# Editing a nanobody against CutA

The target is the divalent-cation tolerance protein CutA from Sphingomonadales: MSGIALVYTVFPNEESAKAAVKSALHDGFAACANIMAPCTSYYEWQGELQETIEVPVLIKTTSARADKLIERIERMHPYEVPAIVSWPVVRAPAAFARWVNEQTDI

The starting nanobody, numbered sequentially along its chain, is: QVQLQESGGGLVQAGGSLRLSCAASGTTDSIYYTGWYRQAPGKERELVAGITSRGNTFYADSVKSRFTISRDNAKNTVYLQMNSLKPEDTAVYYCAAYLGLPRSPGYWGQGTQVTVSS

Predicted starting complex, target first:
Amino acid sequence: MSGIALVYTVFPNEESAKAAVKSALHDGFAACANIMAPCTSYYEWQGELQETIEVPVLIKTTSARADKLIERIERMHPYEVPAIVSWPVVRAPAAFARWVNEQTDI
Amino acid sequence: QVQLQESGGGLVQAGGSLRLSCAASGTTDSIYYTGWYRQAPGKERELVAGITSRGNTFYADSVKSRFTISRDNAKNTVYLQMNSLKPEDTAVYYCAAYLGLPRSPGYWGQGTQVTVSS
Repeated sequence: MSGIALVYTVFPNEESAKAAVKSALHDGFAACANIMAPCTSYYEWQGELQETIEVPVLIKTTSARADKLIERIERMHPYEVPAIVSWPVVRAPAAFARWVNEQTDI
Repeated sequence: QVQLQESGGGLVQAGGSLRLSCAASGTTDSIYYTGWYRQAPGKERELVAGITSRGNTFYADSVKSRFTISRDNAKNTVYLQMNSLKPEDTAVYYCAAYLGLPRSPGYWGQGTQVTVSS
């Protein structure tokens, strides 16, 4: 295991995504993030299939910081129950893993 | 289902203060998040401040310590107190609201102009 974790979520707009990412980076809960191109999302709400545009965000952190990162993203998220998930990174170059640890105050 | 109306914008000298209001009507008890966003001419829109129904607040770095977001639930209104205004704060300010779980369409106000003269 590389000691790195990814955190993935979607935001309803890029402005909110940028704000959450910048806050997490500023406080050392994450090393870097990708704000990706908008995606089409589908879900049911009130019995109706919904189609909307969302902004995916992939955030790189350490296993040690993942819970703090999730807490920060949830706190700043426009959705009350946002889809925030995380998974461990099995392999990464040692230099990159070290850099991620350095950026997250470990 | 939710309609938002901004007010309180105007012309103010640098160093001055303004208080913006975002009044909500409709199914307002379902609002979880209200945010203030701004867009200066030729710039991308950016988040300025946000507040959740749980009382969490957050701010863009550029406005921390100068702006305060607050909510009056009895009036269904979210405020943005803007102090120590700078010419760089000149923009159209929009409020937006998102409802609770787990997804929400965004409800946006029409915007209010804030102009800070030097």

All structures and outcomes below are computed predictions, judged at the binding interface, and none is measured.

## Round 1

Tyr32His + Phe58Leu + Leu101His is predicted to bind far worse than the starting design, which serves as the reference. In the reference, Tyr32 of CDR1 lies against the target loop Pro78, Tyr79 and Glu80, and Phe58 of CDR2 rests on target Met76. Leu101 of CDR3 only grazes target Trp45 and Glu80. The variant has no reliable docked structure, so its contacts cannot be read and no single edit can be blamed.

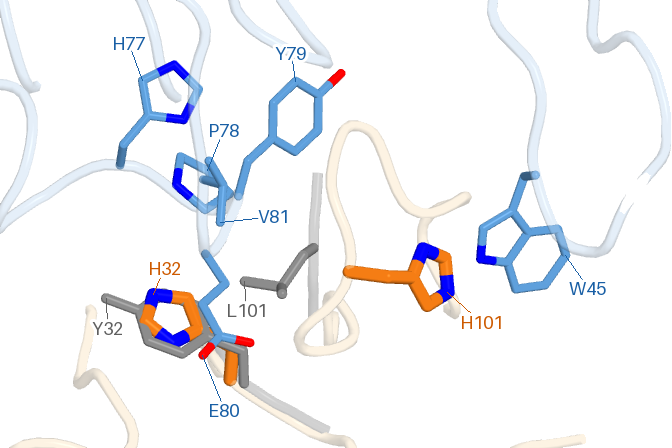
Tyr32His and Leu101His near target Trp45 and the His77 to Val81 stretch, with old side chains gray, new ones orange and target residues blue. Here and below, any dashes link polar atoms that lie close in one sampled model; the text follows the consensus of the predictions, so the two can differ.

## Round 2

With Tyr32Arg + Gly100Asp, predicted binding is again far worse, and the nanobody cannot be placed with confidence. Arginine replaces the ring that covers the target's Pro78 loop with a flexible, charged chain. Gly100 in CDR3 lightly brushes target Glu80, so aspartate there could bring like charges together. Either change might be responsible.

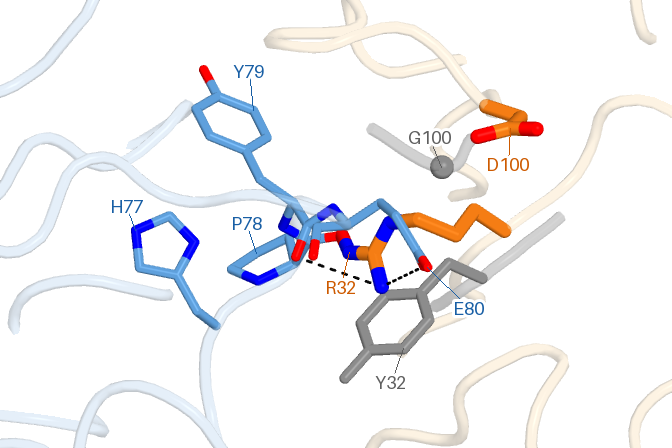
Tyr32Arg and Gly100Asp beside target His77, Pro78, Tyr79 and Glu80.

## Round 3

The CDR3 pair Pro102Gln + Arg103Thr is predicted to bind much worse and yields no dependable pose. The binder's Pro102 only skims target Tyr79 and Val81, but its Arg103 lies against target Tyr43, Glu54 and Tyr79 and forms a salt bridge with Glu54. Threonine has neither that reach nor that charge. Losing proline may also loosen the loop.

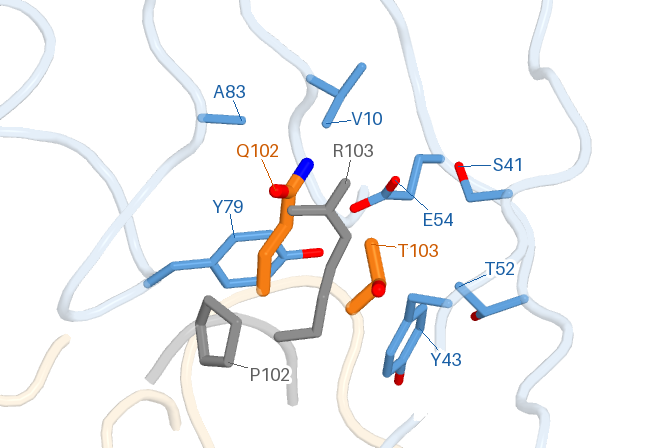
Pro102Gln and Arg103Thr, with target residues including Tyr43, Glu54 and Tyr79.

## Round 4

Phe58Gln alone makes predicted binding far worse. Glutamine still touches target Met76, as phenylalanine does, so the contacts do not explain the size of the drop. One possibility is that, in this design, a polar amide covers the methionine less well than a hydrophobic ring. The edit is discarded.

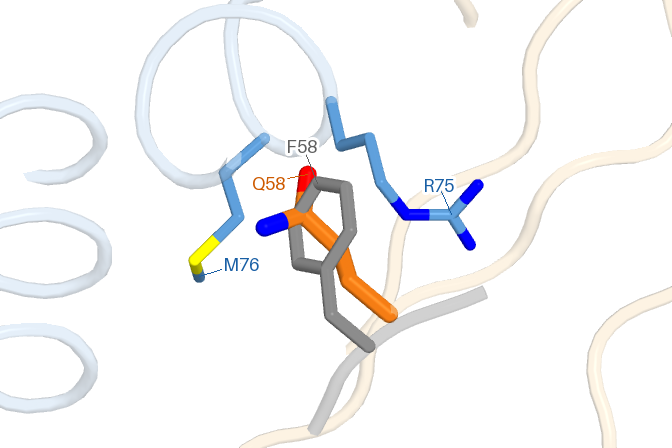
Phe58Gln next to target Arg75 and Met76.

## Round 5

Leu101Ile is predicted to bind about as well as the reference. Where leucine glances off target Trp45 and Glu80, isoleucine settles against Trp45. The two side chains match in size and hydrophobicity, and the closer contact brings no clear benefit, so leucine stays.

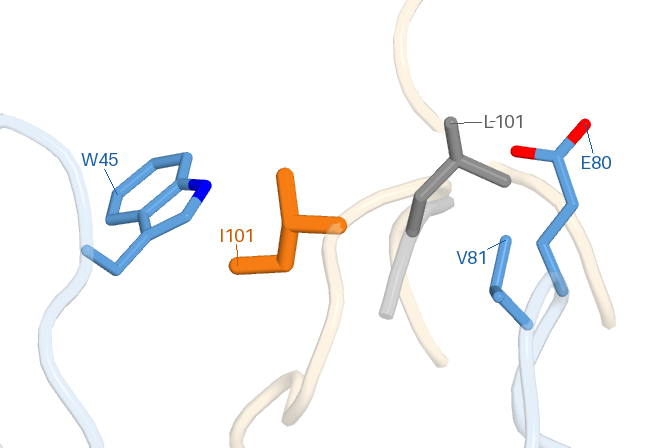
Leu101Ile with target Trp45, Glu80 and Val81.

## Round 6

For Tyr32Asn + Leu101Tyr + Arg103Met, the prediction is far worse binding, with no trustworthy pose. The edits take the ring off the target's Pro78 loop and add bulk near target Trp45. Methionine keeps much of arginine's length but cannot form its salt bridge with target Glu54. These effects cannot be separated.

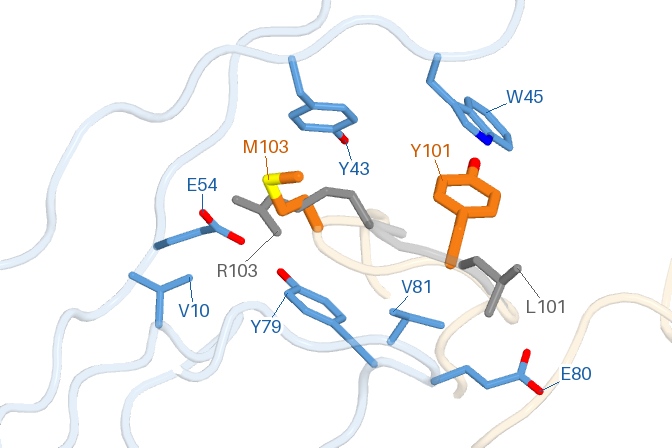
Leu101Tyr and Arg103Met, laid onto the reference pose, near target Tyr43, Trp45, Glu54 and Tyr79.

## Round 7

Tyr32Val + Asn56Phe + Arg103Ser is also expected to bind far worse, and its placement is uncertain. In the reference, Asn56 of CDR2 rests against target Arg75, and phenylalanine puts a large nonpolar group in its place. Valine and serine are much shorter than the binder's Tyr32 and Arg103, so they probably cannot cover the same target surface.

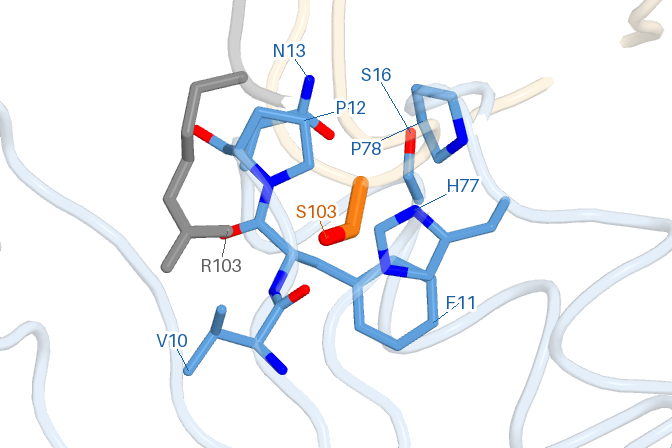
Arg103Ser, laid onto the reference pose, with target residues including Pro12, Asn13 and Pro78.

## Round 8

Thr57Ile + Phe58Leu + Leu99Tyr is predicted to bind far worse. The backbone hydrogen bond from Thr57 in CDR2 to target Arg75 disappears, and Ile57 finds no lasting contact. Leu58 still meets target Met76, while position 99 in CDR3 has no stable target contact with either side chain. The binder's unedited Tyr98 also loses its packing on target Pro78. Losses in both CDR2 and CDR3 suggest that the loops shift, though the edit responsible is unknown.

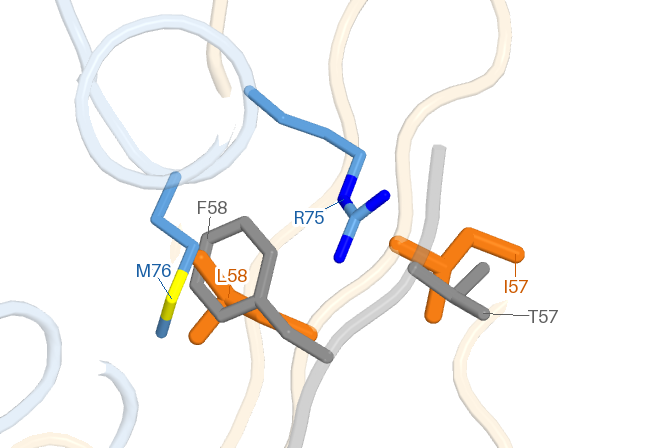
Thr57Ile and Phe58Leu beside target Arg75 and Met76.

## Round 9

Predicted binding is far worse for Tyr32Ala + Gly100Asp + Arg103Leu, which has no credible docked structure. Alanine removes the ring from the target's Pro78 loop, aspartate adds an acid near target Glu80, and leucine offers no charge to target Glu54. Any of these could contribute. The starting design remains the reference.

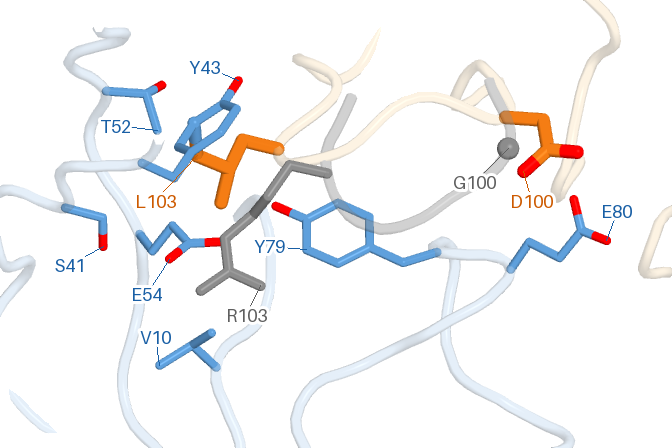
Gly100Asp and Arg103Leu, with target residues including Tyr43, Glu54, Tyr79 and Glu80.

## Round 10

Tyr33His + Asn56Asp + Gly100Lys is predicted to bind better and becomes the reference. His33 in CDR1 keeps the tyrosine's contact with target Pro78, and Asp56 stays against target Arg75. Lys100 packs against target Glu80, which glycine hardly reached. Both new charges lie beside opposite ones, which may help, although neither forms a salt bridge.

The rest of the interface adjusts. In the binder's framework, Tyr37 moves its hydrogen bond from target Ser16 to Asn13, and Leu47 gains contact with Ser16. The binder's Arg54 loses its salt bridge with target Glu80, and its Arg103 no longer packs against target Glu54. The gain belongs to the three edits as a set.

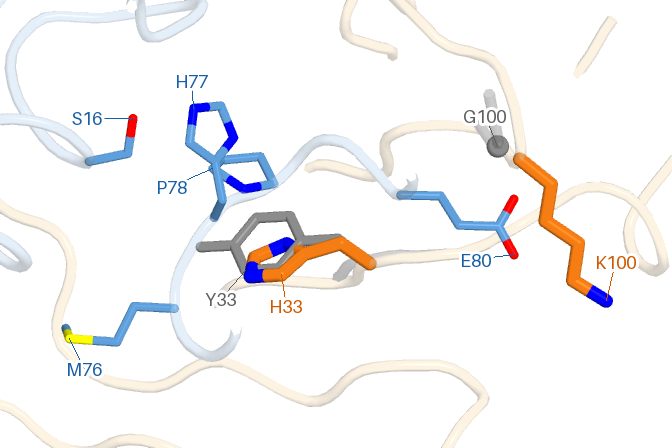
Tyr33His and Gly100Lys, with target Ser16, Met76, His77, Pro78 and Glu80.

## Round 11

Adding Thr52Asn gives a design predicted to bind better still. Thr52 in CDR2 makes only marginal contact with target Arg75, whereas asparagine forms a hydrogen bond to that residue's backbone. Its amide extends farther than threonine's hydroxyl, which probably brings the bond within reach. Because this edit comes alone, it can take the credit, and it joins the reference.

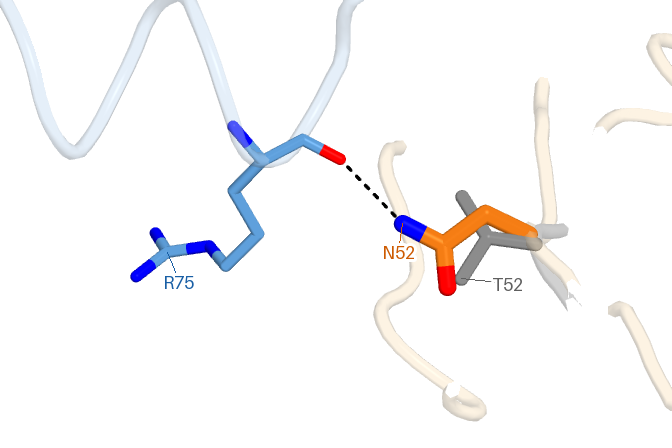
Thr52Asn beside target Arg75.

## Round 12

Phe58Gln + Leu101Glu is predicted to bind better, and both edits are carried forward. Phe58 in the current reference contacts target Ala19 and Met76, and glutamine keeps only Met76. Glu101 preserves leucine's packing against target Trp45 and adds a hydrogen bond, for which tryptophan's ring NH is a natural donor. Nearby, the binder's Pro102 gains packing and a backbone hydrogen bond with target Tyr43, and its Arg103 packs against target Glu54 again.

Phe58Gln alone was strongly unfavorable in round 4. The new CDR3 contacts may outweigh its cost, or the intervening edits may have changed what position 58 needs. Without Leu101Glu on its own, the question stays open.

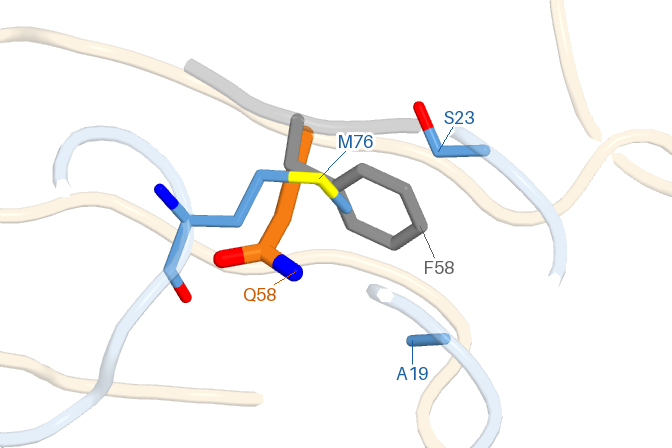
Phe58Gln with target Ala19, Ser23 and Met76.

## Round 13

Tyr32Asn + Lys100Asn is predicted to bind far worse than the new reference. Asn32 makes a hydrogen bond to the backbone of target Pro78 and touches Glu80, but loses the tyrosine's packing against Pro78 and Tyr79. Asn100 still meets target Glu80, though without a positive charge. The new hydrogen bond apparently cannot make up for the lost ring, the lost charge or both.

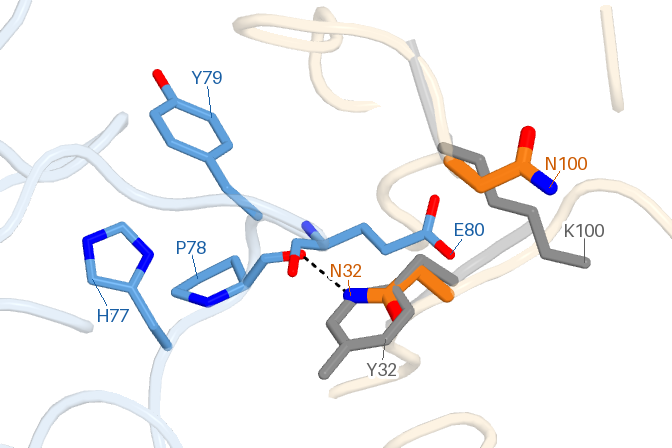
Tyr32Asn and Lys100Asn against target His77, Pro78, Tyr79 and Glu80.

## Round 14

On its own, Tyr32Ile is predicted to bind worse. Of target Pro78, Tyr79 and Glu80, isoleucine reaches only Glu80, and the binder's Lys100 loses its contact with that residue. The binder's Glu101 gains packing and a hydrogen bond with target Tyr43, but the net effect is still a loss. Hydrophobicity alone seems insufficient at position 32, so tyrosine stays.

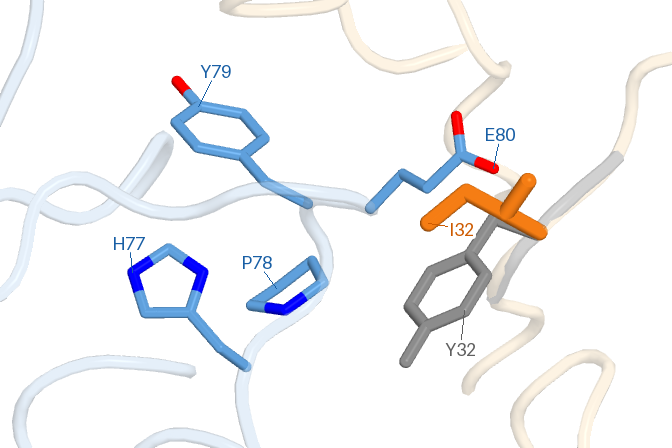
Tyr32Ile beside target His77, Pro78, Tyr79 and Glu80.

## Round 15

Asp56Tyr leaves predicted binding about the same. Tyrosine keeps aspartate's contact with target Arg75 and extends to Met76, while the binder's Arg103 loses its packing against target Glu54. These changes may cancel, and a negative charge at position 56 does not appear essential. The reference keeps aspartate.

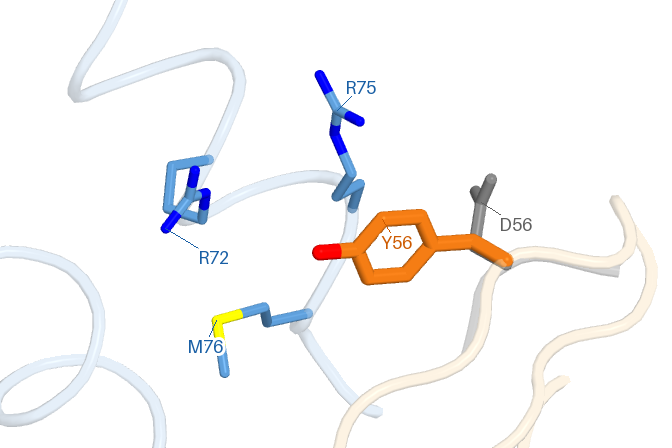
Asp56Tyr with target Arg72, Arg75 and Met76.

## Round 16

With Tyr32Trp, predicted binding is essentially unchanged. Tryptophan gives up the packing against target Pro78, but keeps Tyr79 and Glu80 and adds a hydrogen bond to the Tyr79 backbone. Set beside isoleucine, this suggests that a broad aromatic side chain suits the loop. The edit is not carried forward.

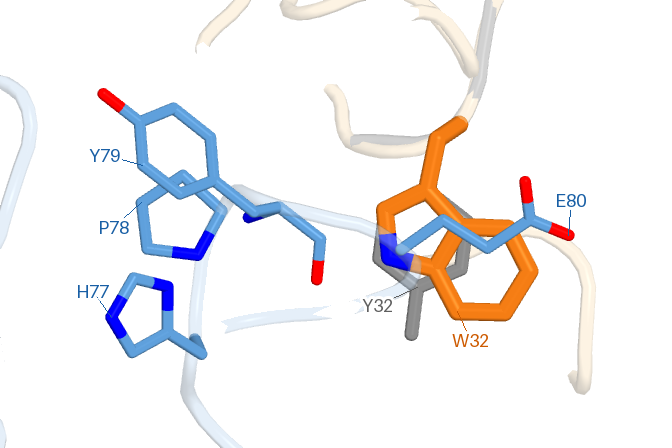
Tyr32Trp against target His77, Pro78, Tyr79 and Glu80.

## What the predictions favor

The best design is the reference from round 12, carrying Tyr33His + Thr52Asn + Asn56Asp + Phe58Gln + Gly100Lys + Leu101Glu. It is predicted to bind far better than the start, and its interface is modelled with confidence.

Its sequence is: QVQLQESGGGLVQAGGSLRLSCAASGTTDSIYHTGWYRQAPGKERELVAGINSRGDTQYADSVKSRFTISRDNAKNTVYLQMNSLKPEDTAVYYCAAYLKEPRSPGYWGQGTQVTVSS

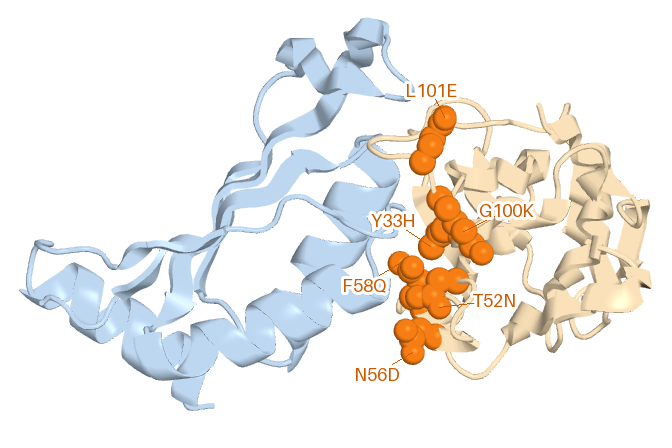
The whole final complex, with the target pale blue, the binder pale orange and the side chains that differ from the start as orange spheres.

At the target's Pro78 to Glu80 loop, the predictions favor a large aromatic residue, tyrosine or tryptophan, at binder position 32. The binder's His33 and Tyr98 also cover Pro78, and its Lys100 lies against Glu80.

On the target's strands, they favor keeping the binder's Arg103, whose long, charged side chain spans Tyr43, Glu54 and Tyr79. Every design lacking it fares far worse, although it is never edited alone. The binder's Pro102 sits on target Tyr43 and Trp45, and glutamate at 101, adopted as part of a pair, gives Trp45 both packing and a hydrogen bond.

At the helical residues Arg75 and Met76 of the target, the clearest predicted gain comes from asparagine at binder position 52, which reaches the Arg75 backbone. Position 56 accepts aspartate or tyrosine, while glutamine at 58 depends on the surrounding sequence. The framework residues Tyr37, Glu44, Arg45 and Leu47 meet the target's Asn13 to Ala19 stretch, with salt bridges to Glu15 and Lys18, but no edit tests them.

The predictions argue against smaller or nonaromatic side chains at 32, removal of Arg103, and Phe58Gln alone in the starting design. Aspartate at 100, beside target Glu80, is also suspect, though it appears only alongside edits to Tyr32.